Nanobody design against a Treponema phagedenis LysR family regulator

A lysine near the end of a helix stood out in the site on the target, a LysR family transcriptional regulator from Treponema phagedenis. Like any lysine, it offered a charged tip, a hydrocarbon stem and a backbone able to hydrogen bond. All structures and effects described here were predicted by a structural model and remain unverified by experiment.

Target sequence: MKNKFNHYIKITLVNENKFFGPGVYDLLTLIKKEGAIKTAAQKMGLSYSKALKMIGNMEKELGSKIVDRKSGGITGGESTLTEYAEQFLENYKKFEEEVKSYSEKIFNKYF

Starting nanobody: QVQLVESGGGSVQAGGSLRLSCAASGVTSSINSMGWFRQAPGKQREFVAAISIRNGNTYYADSVKGRFTITRDNAKNTMYLQMDSLKPEDTAVYYCNATARVSPGDIGDYWGQGTQVTVSS

Structure prediction before any mutation:
Amino acid sequence: MKNKFNHYIKITLVNENKFFGPGVYDLLTLIKKEGAIKTAAQKMGLSYSKALKMIGNMEKELGSKIVDRKSGGITGGESTLTEYAEQFLENYKKFEEEVKSYSEKIFNKYF
Amino acid sequence: QVQLVESGGGSVQAGGSLRLSCAASGVTSSINSMGWFRQAPGKQREFVAAISIRNGNTYYADSVKGRFTITRDNAKNTMYLQMDSLKPEDTAVYYCNATARVSPGDIGDYWGQGTQVTVSS
């Protein structure tokens, strides 16, 4: 890095309310890897109820299912991302990468 | 990327105490949360406790609430698990876990080697 400091950008998506950003992205990514909301929440240091609220808020703001929860009987449920959710994650990742790439160019122009 | 080293395991009688440590090294600035899982012989690995790095919130499994305390020393990149009022049921290998954002939109999952805790009656 050429300067003593750099910059940082967080991208939060909003409809009526904020519903998606790096935190929700990480939660959904971990749900995909773990197959369970509870385990993903534990690994993020979130309560299960907080994780459900984050998912529910996203579903409400988008009007689409994000996580398919299958009853796992006594051992708890299995959770998978919907196809809509997987595409949403991919699009957000691309959006974030392009914004941050451009932001780096502009940062270097002025600093 | 992130390396985790546990220490502090051992044997203790029921009612005793132990303190586990987990030192993180590597790209530690990318760590979002740290926690402990445990696995007793013949059982599935289960959650014990976690701490969020960003806001310091702590979370515990019901079986350890009130007996175990998770803390973190930011300066040393070290997480601790204080285990009080130990029971034979707490006997397990304890694993340190960290989640870290290694690049935009990517979150990784890292584990230590495990440390044995044995609680005798």

Numbering runs sequentially along each chain, without an antibody scheme. At the start, that lysine, target K43, lay among binder S33, F37, T99, D109 and W111. Each round altered the best design so far, called the template.

1. Y59L in CDR2 and G108D in CDR3 were expected to reduce affinity. Binder Y59 had covered the target's G45, L46 and S47 loop and hydrogen bonded to the G45 backbone, while G108 only grazed target K33. The variant could not be placed reliably. Leucine lacks tyrosine's ring and hydroxyl, a plausible cost, though the aspartate may have contributed.

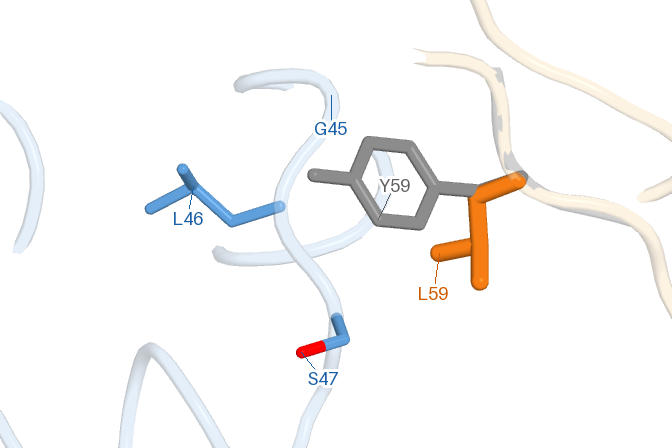
Y59L near target G45, L46 and S47, with the variant laid onto the template's pose, the old side chain gray, the new one orange and target residues blue. Here and below, any dashes link polar atoms that lie close in one sampled model; only those that persist from model to model count as bonds in the text.

2. The CDR3 pair T99F and R101L lowered predicted affinity. T99 had hydrogen bonded to the target K43 backbone, and R101 had bonded to the target P22 backbone and formed a salt bridge with target D26. Neither replacement side chain can make such bonds, and phenylalanine may have been too bulky, but without a dependable pose the cause stayed open.

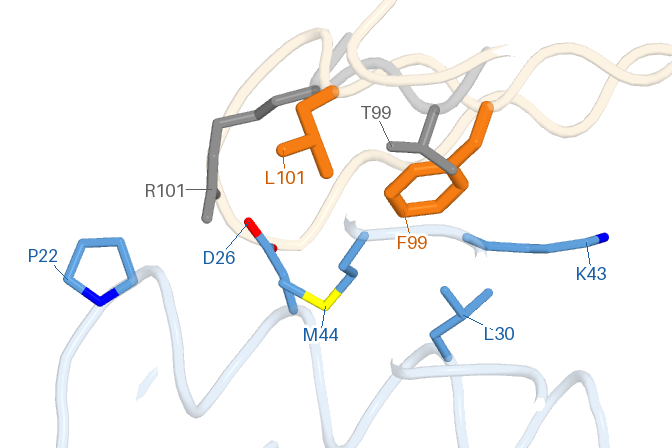
T99F and R101L beside target P22, D26, L30, K43 and M44.

3. With S33A in CDR1 and D109K in CDR3, affinity was expected to fall. Binder S33 had hydrogen bonded to the target K43 backbone, and D109 had paired with that lysine's charge. No clear binding mode emerged. Losing the hydroxyl, or setting a positive charge against K43, could each explain the result.

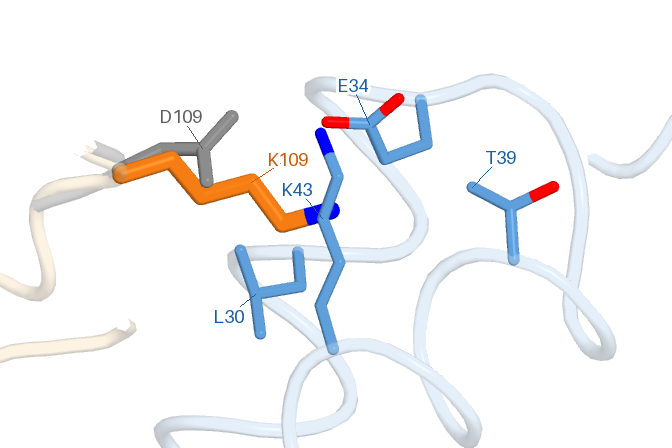
D109K near target L30, E34, T39 and K43, with the variant laid onto the template's pose.

4. S33I and D109A, at the same positions, were also expected to reduce affinity. The pose was again uncertain. Alanine would remove the salt bridge to target K43 without adding repulsion, and isoleucine would put a branched, nonpolar group where serine had met the target backbone. Charge reversal was thus not required for a loss at this pair of positions.

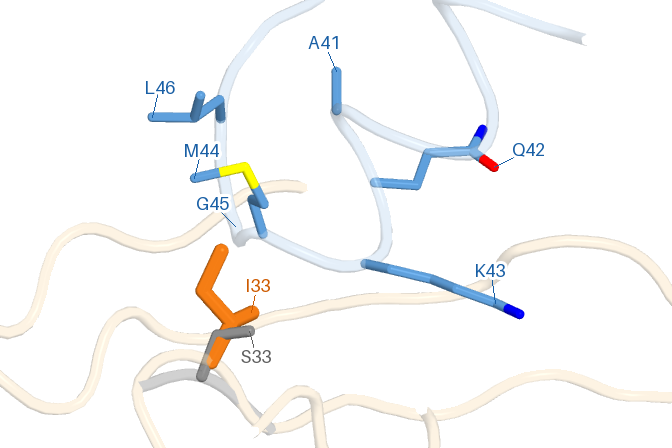
S33I near target A41 through L46, with the variant laid onto the template's pose.

5. Combining T99D with R101H in CDR3 weakened predicted binding. The variant had no trustworthy placement. Aspartate may have been costly to bury where threonine had rested against target K43, and histidine, shorter and mostly neutral, was unlikely to reproduce arginine's contacts with target P22 and D26.

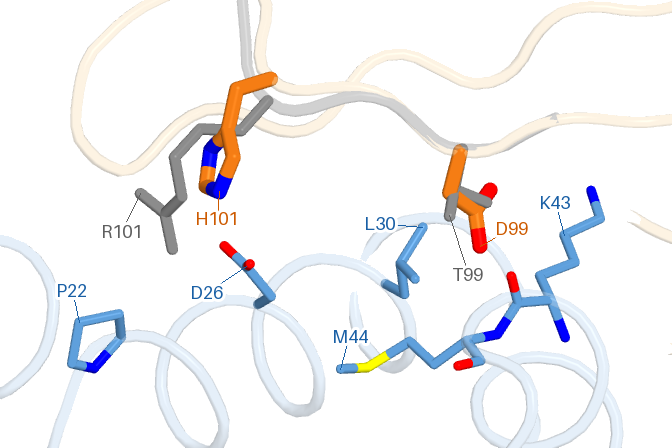
R101H and T99D near target P22, D26, L30, K43 and M44, with the variant laid onto the template's pose.

6. N97H, at the base of CDR3, was expected to enhance affinity and became part of the template. Asparagine had only brushed target K43, whereas histidine lay against it. The larger, flat ring probably enclosed the lysine better, enough to outweigh the loss of binder Y59's hydrogen bond to the target G45 backbone.

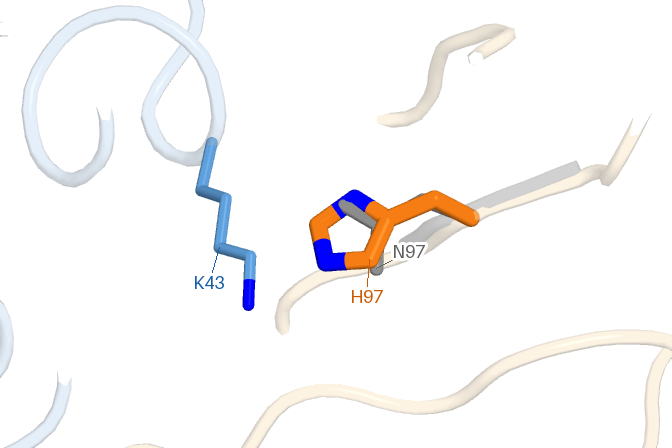
N97H beside target K43.

7. For R101E with I107Y, both in CDR3, a large reduction in affinity was expected. R101 had paired with target D26, while I107 had rested on target D26, T29 and L30 and bonded through its backbone to target K33. No reliable pose was found. Glutamate would probably repel D26, and tyrosine may have overfilled isoleucine's place against the helix.

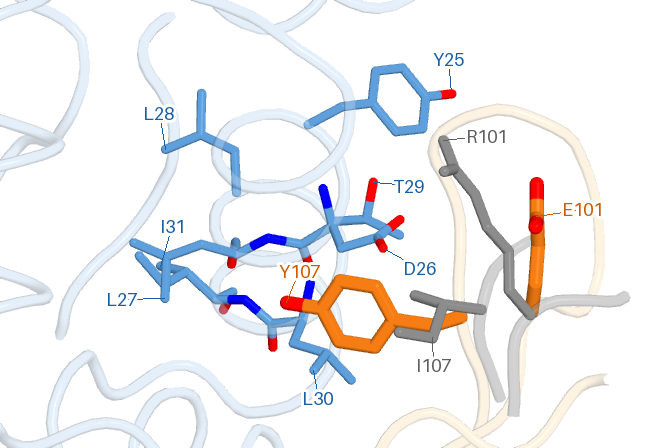
I107Y and R101E near target Y25 through I31, with the variant laid onto the template's pose.

8. T99L and D109E in CDR3 were together expected to enhance affinity, and both were carried forward. Leucine gave up threonine's bond to the target K43 backbone but nestled among target L30, K43 and M44, a largely nonpolar patch. E109 kept aspartate's salt bridges to target K33 and K43, and its proximity to the like-charged E34. Binder I107 lost touch with target T29 and L30. The contacts suggested leucine as the source of the gain, but neither change was tested alone.

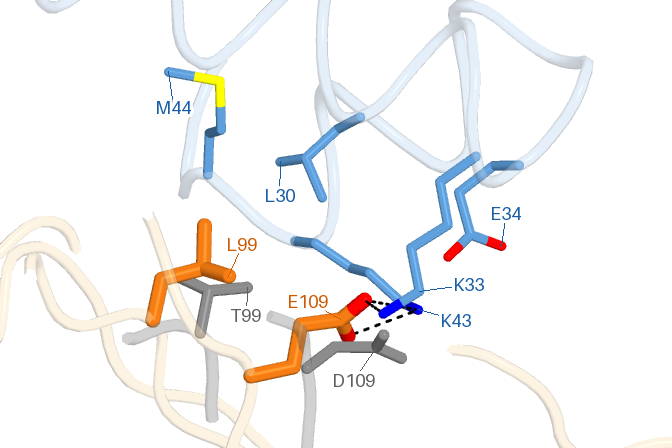
D109E and T99L beside target L30, K33, E34, K43 and M44.

9. P104M in CDR3 was expected to leave affinity about the same and was not kept. Proline had skimmed target E96 and E97, and methionine reached target K100 instead. Leaning on a flexible surface lysine may have buried too little to matter.

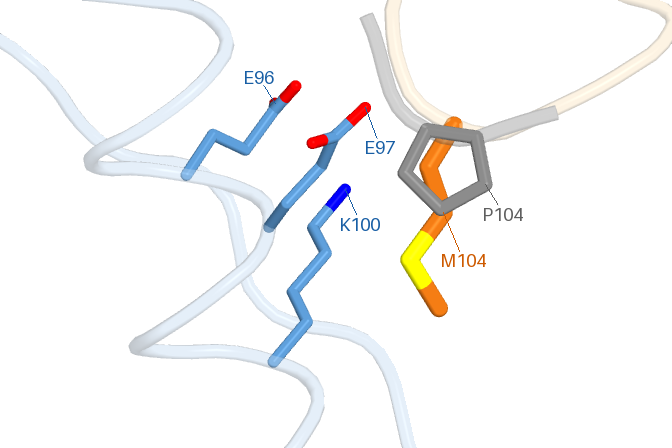
P104M beside target E96, E97 and K100.

10. A50V in CDR2 and G105A in CDR3 made little difference to predicted affinity, so the template stood. Valine made fuller contact with target G45. A105 touched target K93 and kept the backbone bond to target Y25 but lost the one to E96, while binder R54 came near the like-charged target K10. Small gains and losses may have cancelled.

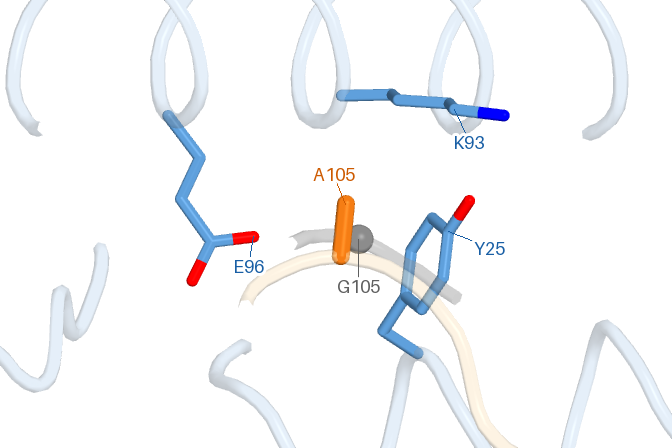
G105A beside target Y25, K93 and E96.

11. Enhanced affinity was expected from R101I with P104M, and this CDR3 pair entered the template. I101 rested against target D26 in place of the salt bridge. M104 now settled among target P22, Y25, Y92, K93 and E96, its backbone bonding to K93. Hydrogen bonds also formed from binder N32 and Y59 to the target M44 and G45 backbones, and from the binder G105 backbone to target D26. Since P104M alone had been neutral, isoleucine appeared to matter, perhaps by letting the loop seat the flexible methionine against the target's proline and aromatic rings.

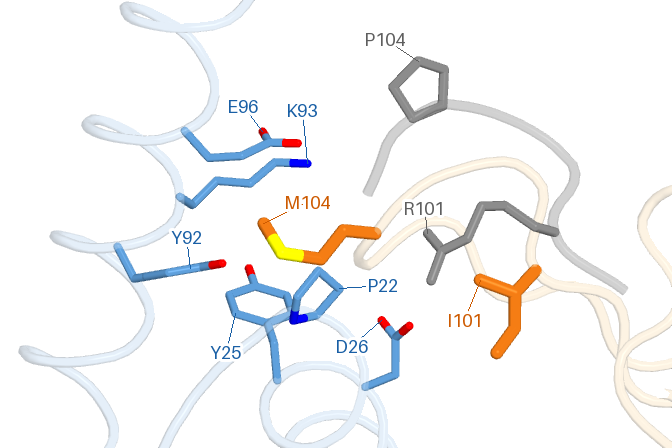
P104M and R101I near target P22, Y25, D26, Y92, K93 and E96, with the old binder laid onto the new pose.

12. I101R and E109S in CDR3 were expected to reduce affinity sharply. Arginine regained its salt bridge with target D26, but serine offered only a hydrogen bond to target K43, where glutamate had bridged to both K33 and K43. Binder N32 switched from target M44 to D26, Y59 and M104 lost hydrogen bonds, and I107 gained one. Removing the acid was a likely cost, which the restored arginine did not offset and may have worsened.

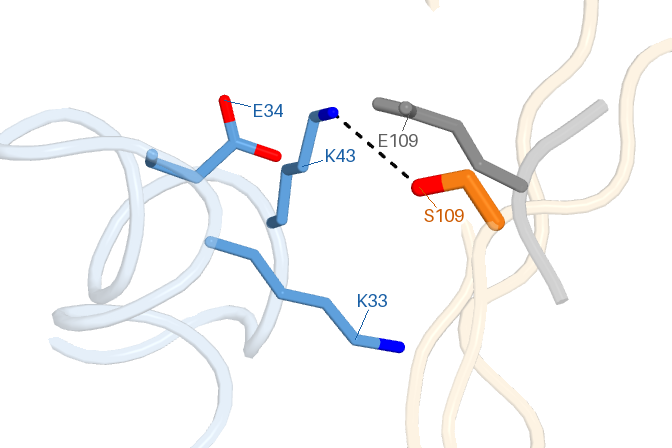
E109S beside target K33, E34 and K43.

13. I53L in CDR2 and A100V in CDR3 raised predicted affinity, giving a new template. Neither position held a steady contact with the target before or after. Nearby, binder R54 gained hydrogen bonds to the target M44 and G45 backbones, and binder S33 drew away from M44. An indirect effect on loop shape was possible, but the contacts did not establish a cause.

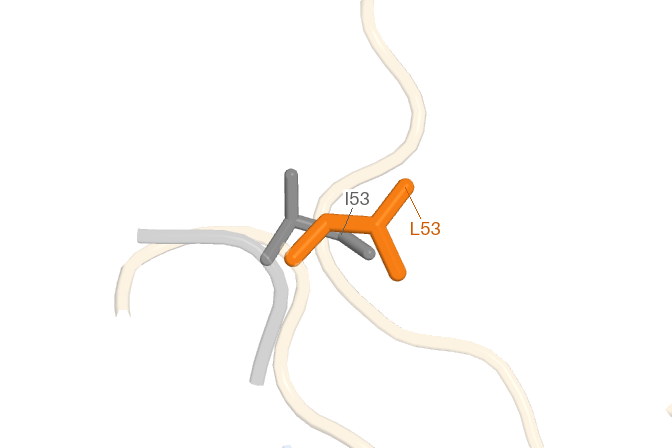
I53L, with no target residue close enough to be drawn.

14. The CDR3 changes L99T and G105H were expected to reduce affinity greatly. Threonine recovered its bond to the target K43 backbone but, of leucine's nonpolar contacts, kept only target L30. H105 engaged target E90, whereas the glycine backbone had bonded to target D26. The pose shifted, and binder N32 and R54 lost their bonds to the target backbone. A less well filled patch, a loop displaced by histidine, or both could have been responsible.

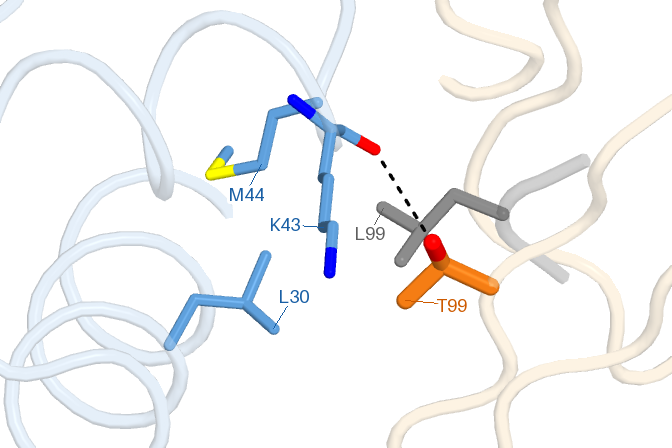
L99T beside target L30, K43 and M44.

15. S33K alone, in CDR1, brought a steep drop in expected affinity. The new lysine lay along target M44 and G45 but lost serine's hydrogen bond to the target K43 backbone. Binder N32 and R54 also let go of the neighbouring target backbone. This spot seemed to suit a short hydrogen bond donor, with little room for a long, charged chain.

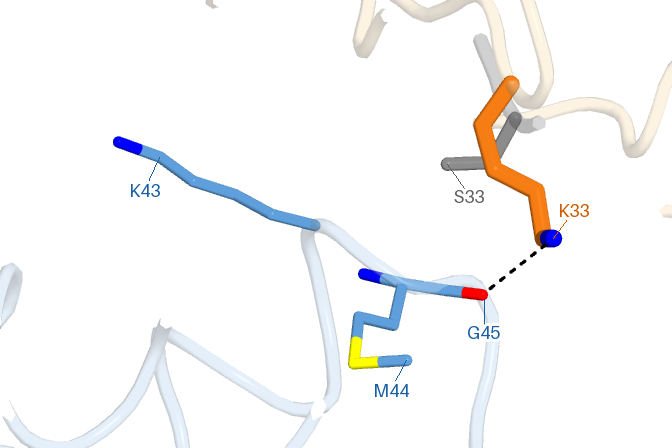
S33K beside target K43, M44 and G45.

16. Y59I in CDR2 with E109Q in CDR3 was expected to reduce affinity by a wide margin. The complex could not be modelled with confidence. Isoleucine could not supply tyrosine's hydrogen bond or broad face at the target G45 to S47 loop, and glutamine kept glutamate's size without the charge that paired with target K33 and K43. Either loss might have dominated.

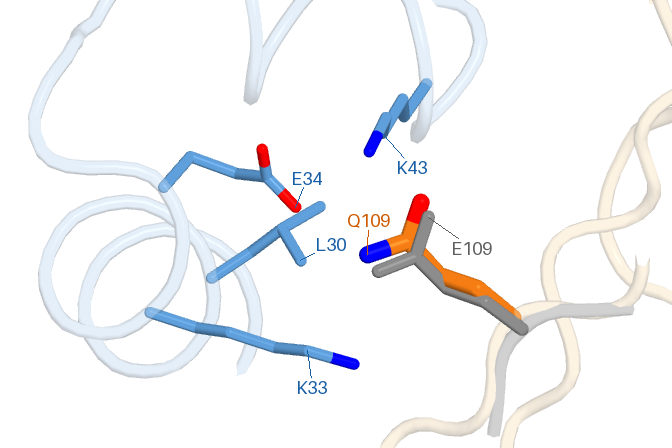
E109Q near target L30, K33, E34 and K43, with the variant laid onto the template's pose.

17. After N32S in CDR1 and Y59D in CDR2, predicted affinity declined. Serine lost asparagine's bond to the target M44 backbone, and aspartate hardly reached target Q42 and L46, leaving the loop largely uncovered. Binder R54 lost its bonds to the target backbone, and L99 slipped off target K43. The result was consistent with a need for tyrosine's reach, without isolating it.

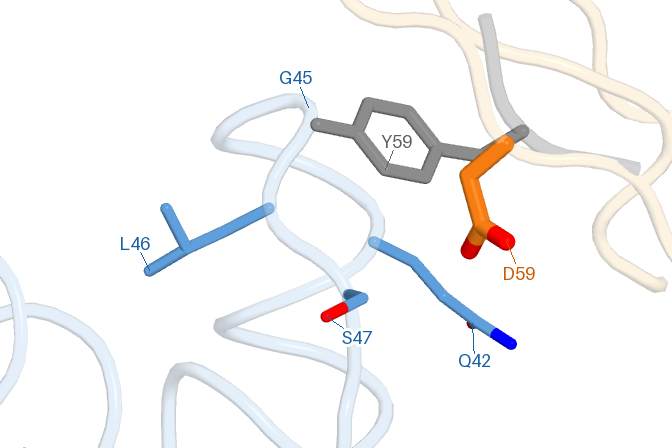
Y59D beside target Q42, G45, L46 and S47.

18. N32Y in CDR1 was expected to leave affinity essentially unchanged and was not adopted. Tyrosine lay against target M44 instead of bonding to its backbone. Binder S33 regained contact with M44, while R54 lost its bonds to target M44 and G45. Either the added packing compensated, or those hydrogen bonds had contributed little.

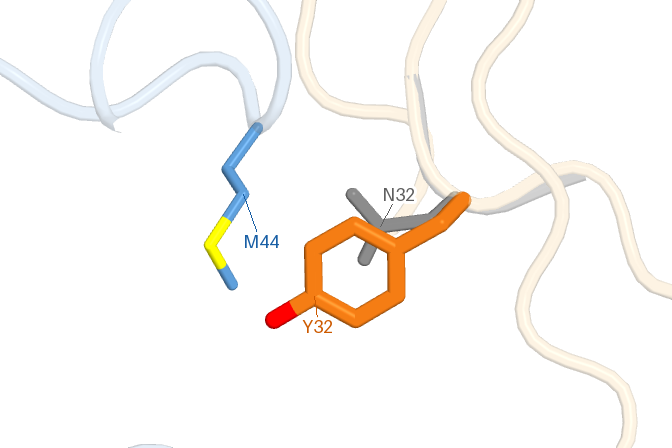
N32Y beside target M44.

The best design was the template from round 13, carrying I53L, N97H, T99L, A100V, R101I, P104M and D109E. Its interface was modelled with confidence, and its predicted affinity was far above that of the starting nanobody.

Final sequence: QVQLVESGGGSVQAGGSLRLSCAASGVTSSINSMGWFRQAPGKQREFVAAISLRNGNTYYADSVKGRFTITRDNAKNTMYLQMDSLKPEDTAVYYCHALVIVSMGDIGEYWGQGTQVTVSS

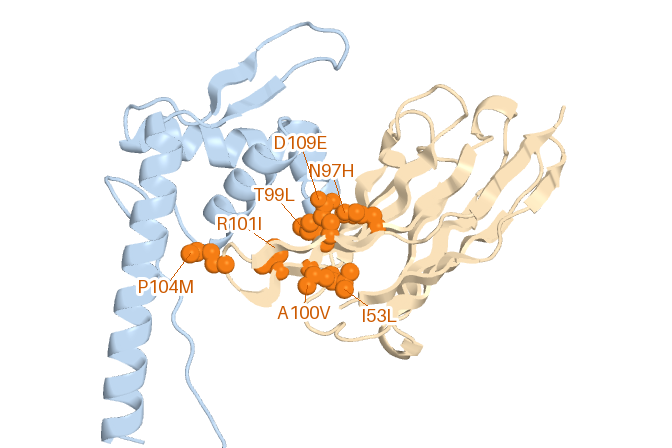
The whole final complex, with the target pale blue, the binder pale orange and side chains that differ from the start as orange spheres.

The predictions favored a binder that surrounded target K43. Binder F37, H97 and W111 supplied rings against it, L99 filled the patch it shared with target L30 and M44, and a small serine at binder position 33 bonded to its backbone. An acid at position 109 paired with target K33 and K43 despite the nearby E34. Beyond this core, the favored design had tyrosine at position 59 across the target's G45 to S47 loop, and isoleucine at 101 together with methionine at 104, the latter seated by target Y25 and Y92. Binder L53 and V100 helped as a pair without steady target contact, and position 32 accepted asparagine or tyrosine.

The predictions disfavored lysine at binder position 33 most directly. On the less certain evidence of paired changes, they also argued against removing the acid at 109, replacing Y59, putting an aromatic or polar residue at 99, facing target D26 with an acid at 101, and introducing bulky rings at 105 or 107.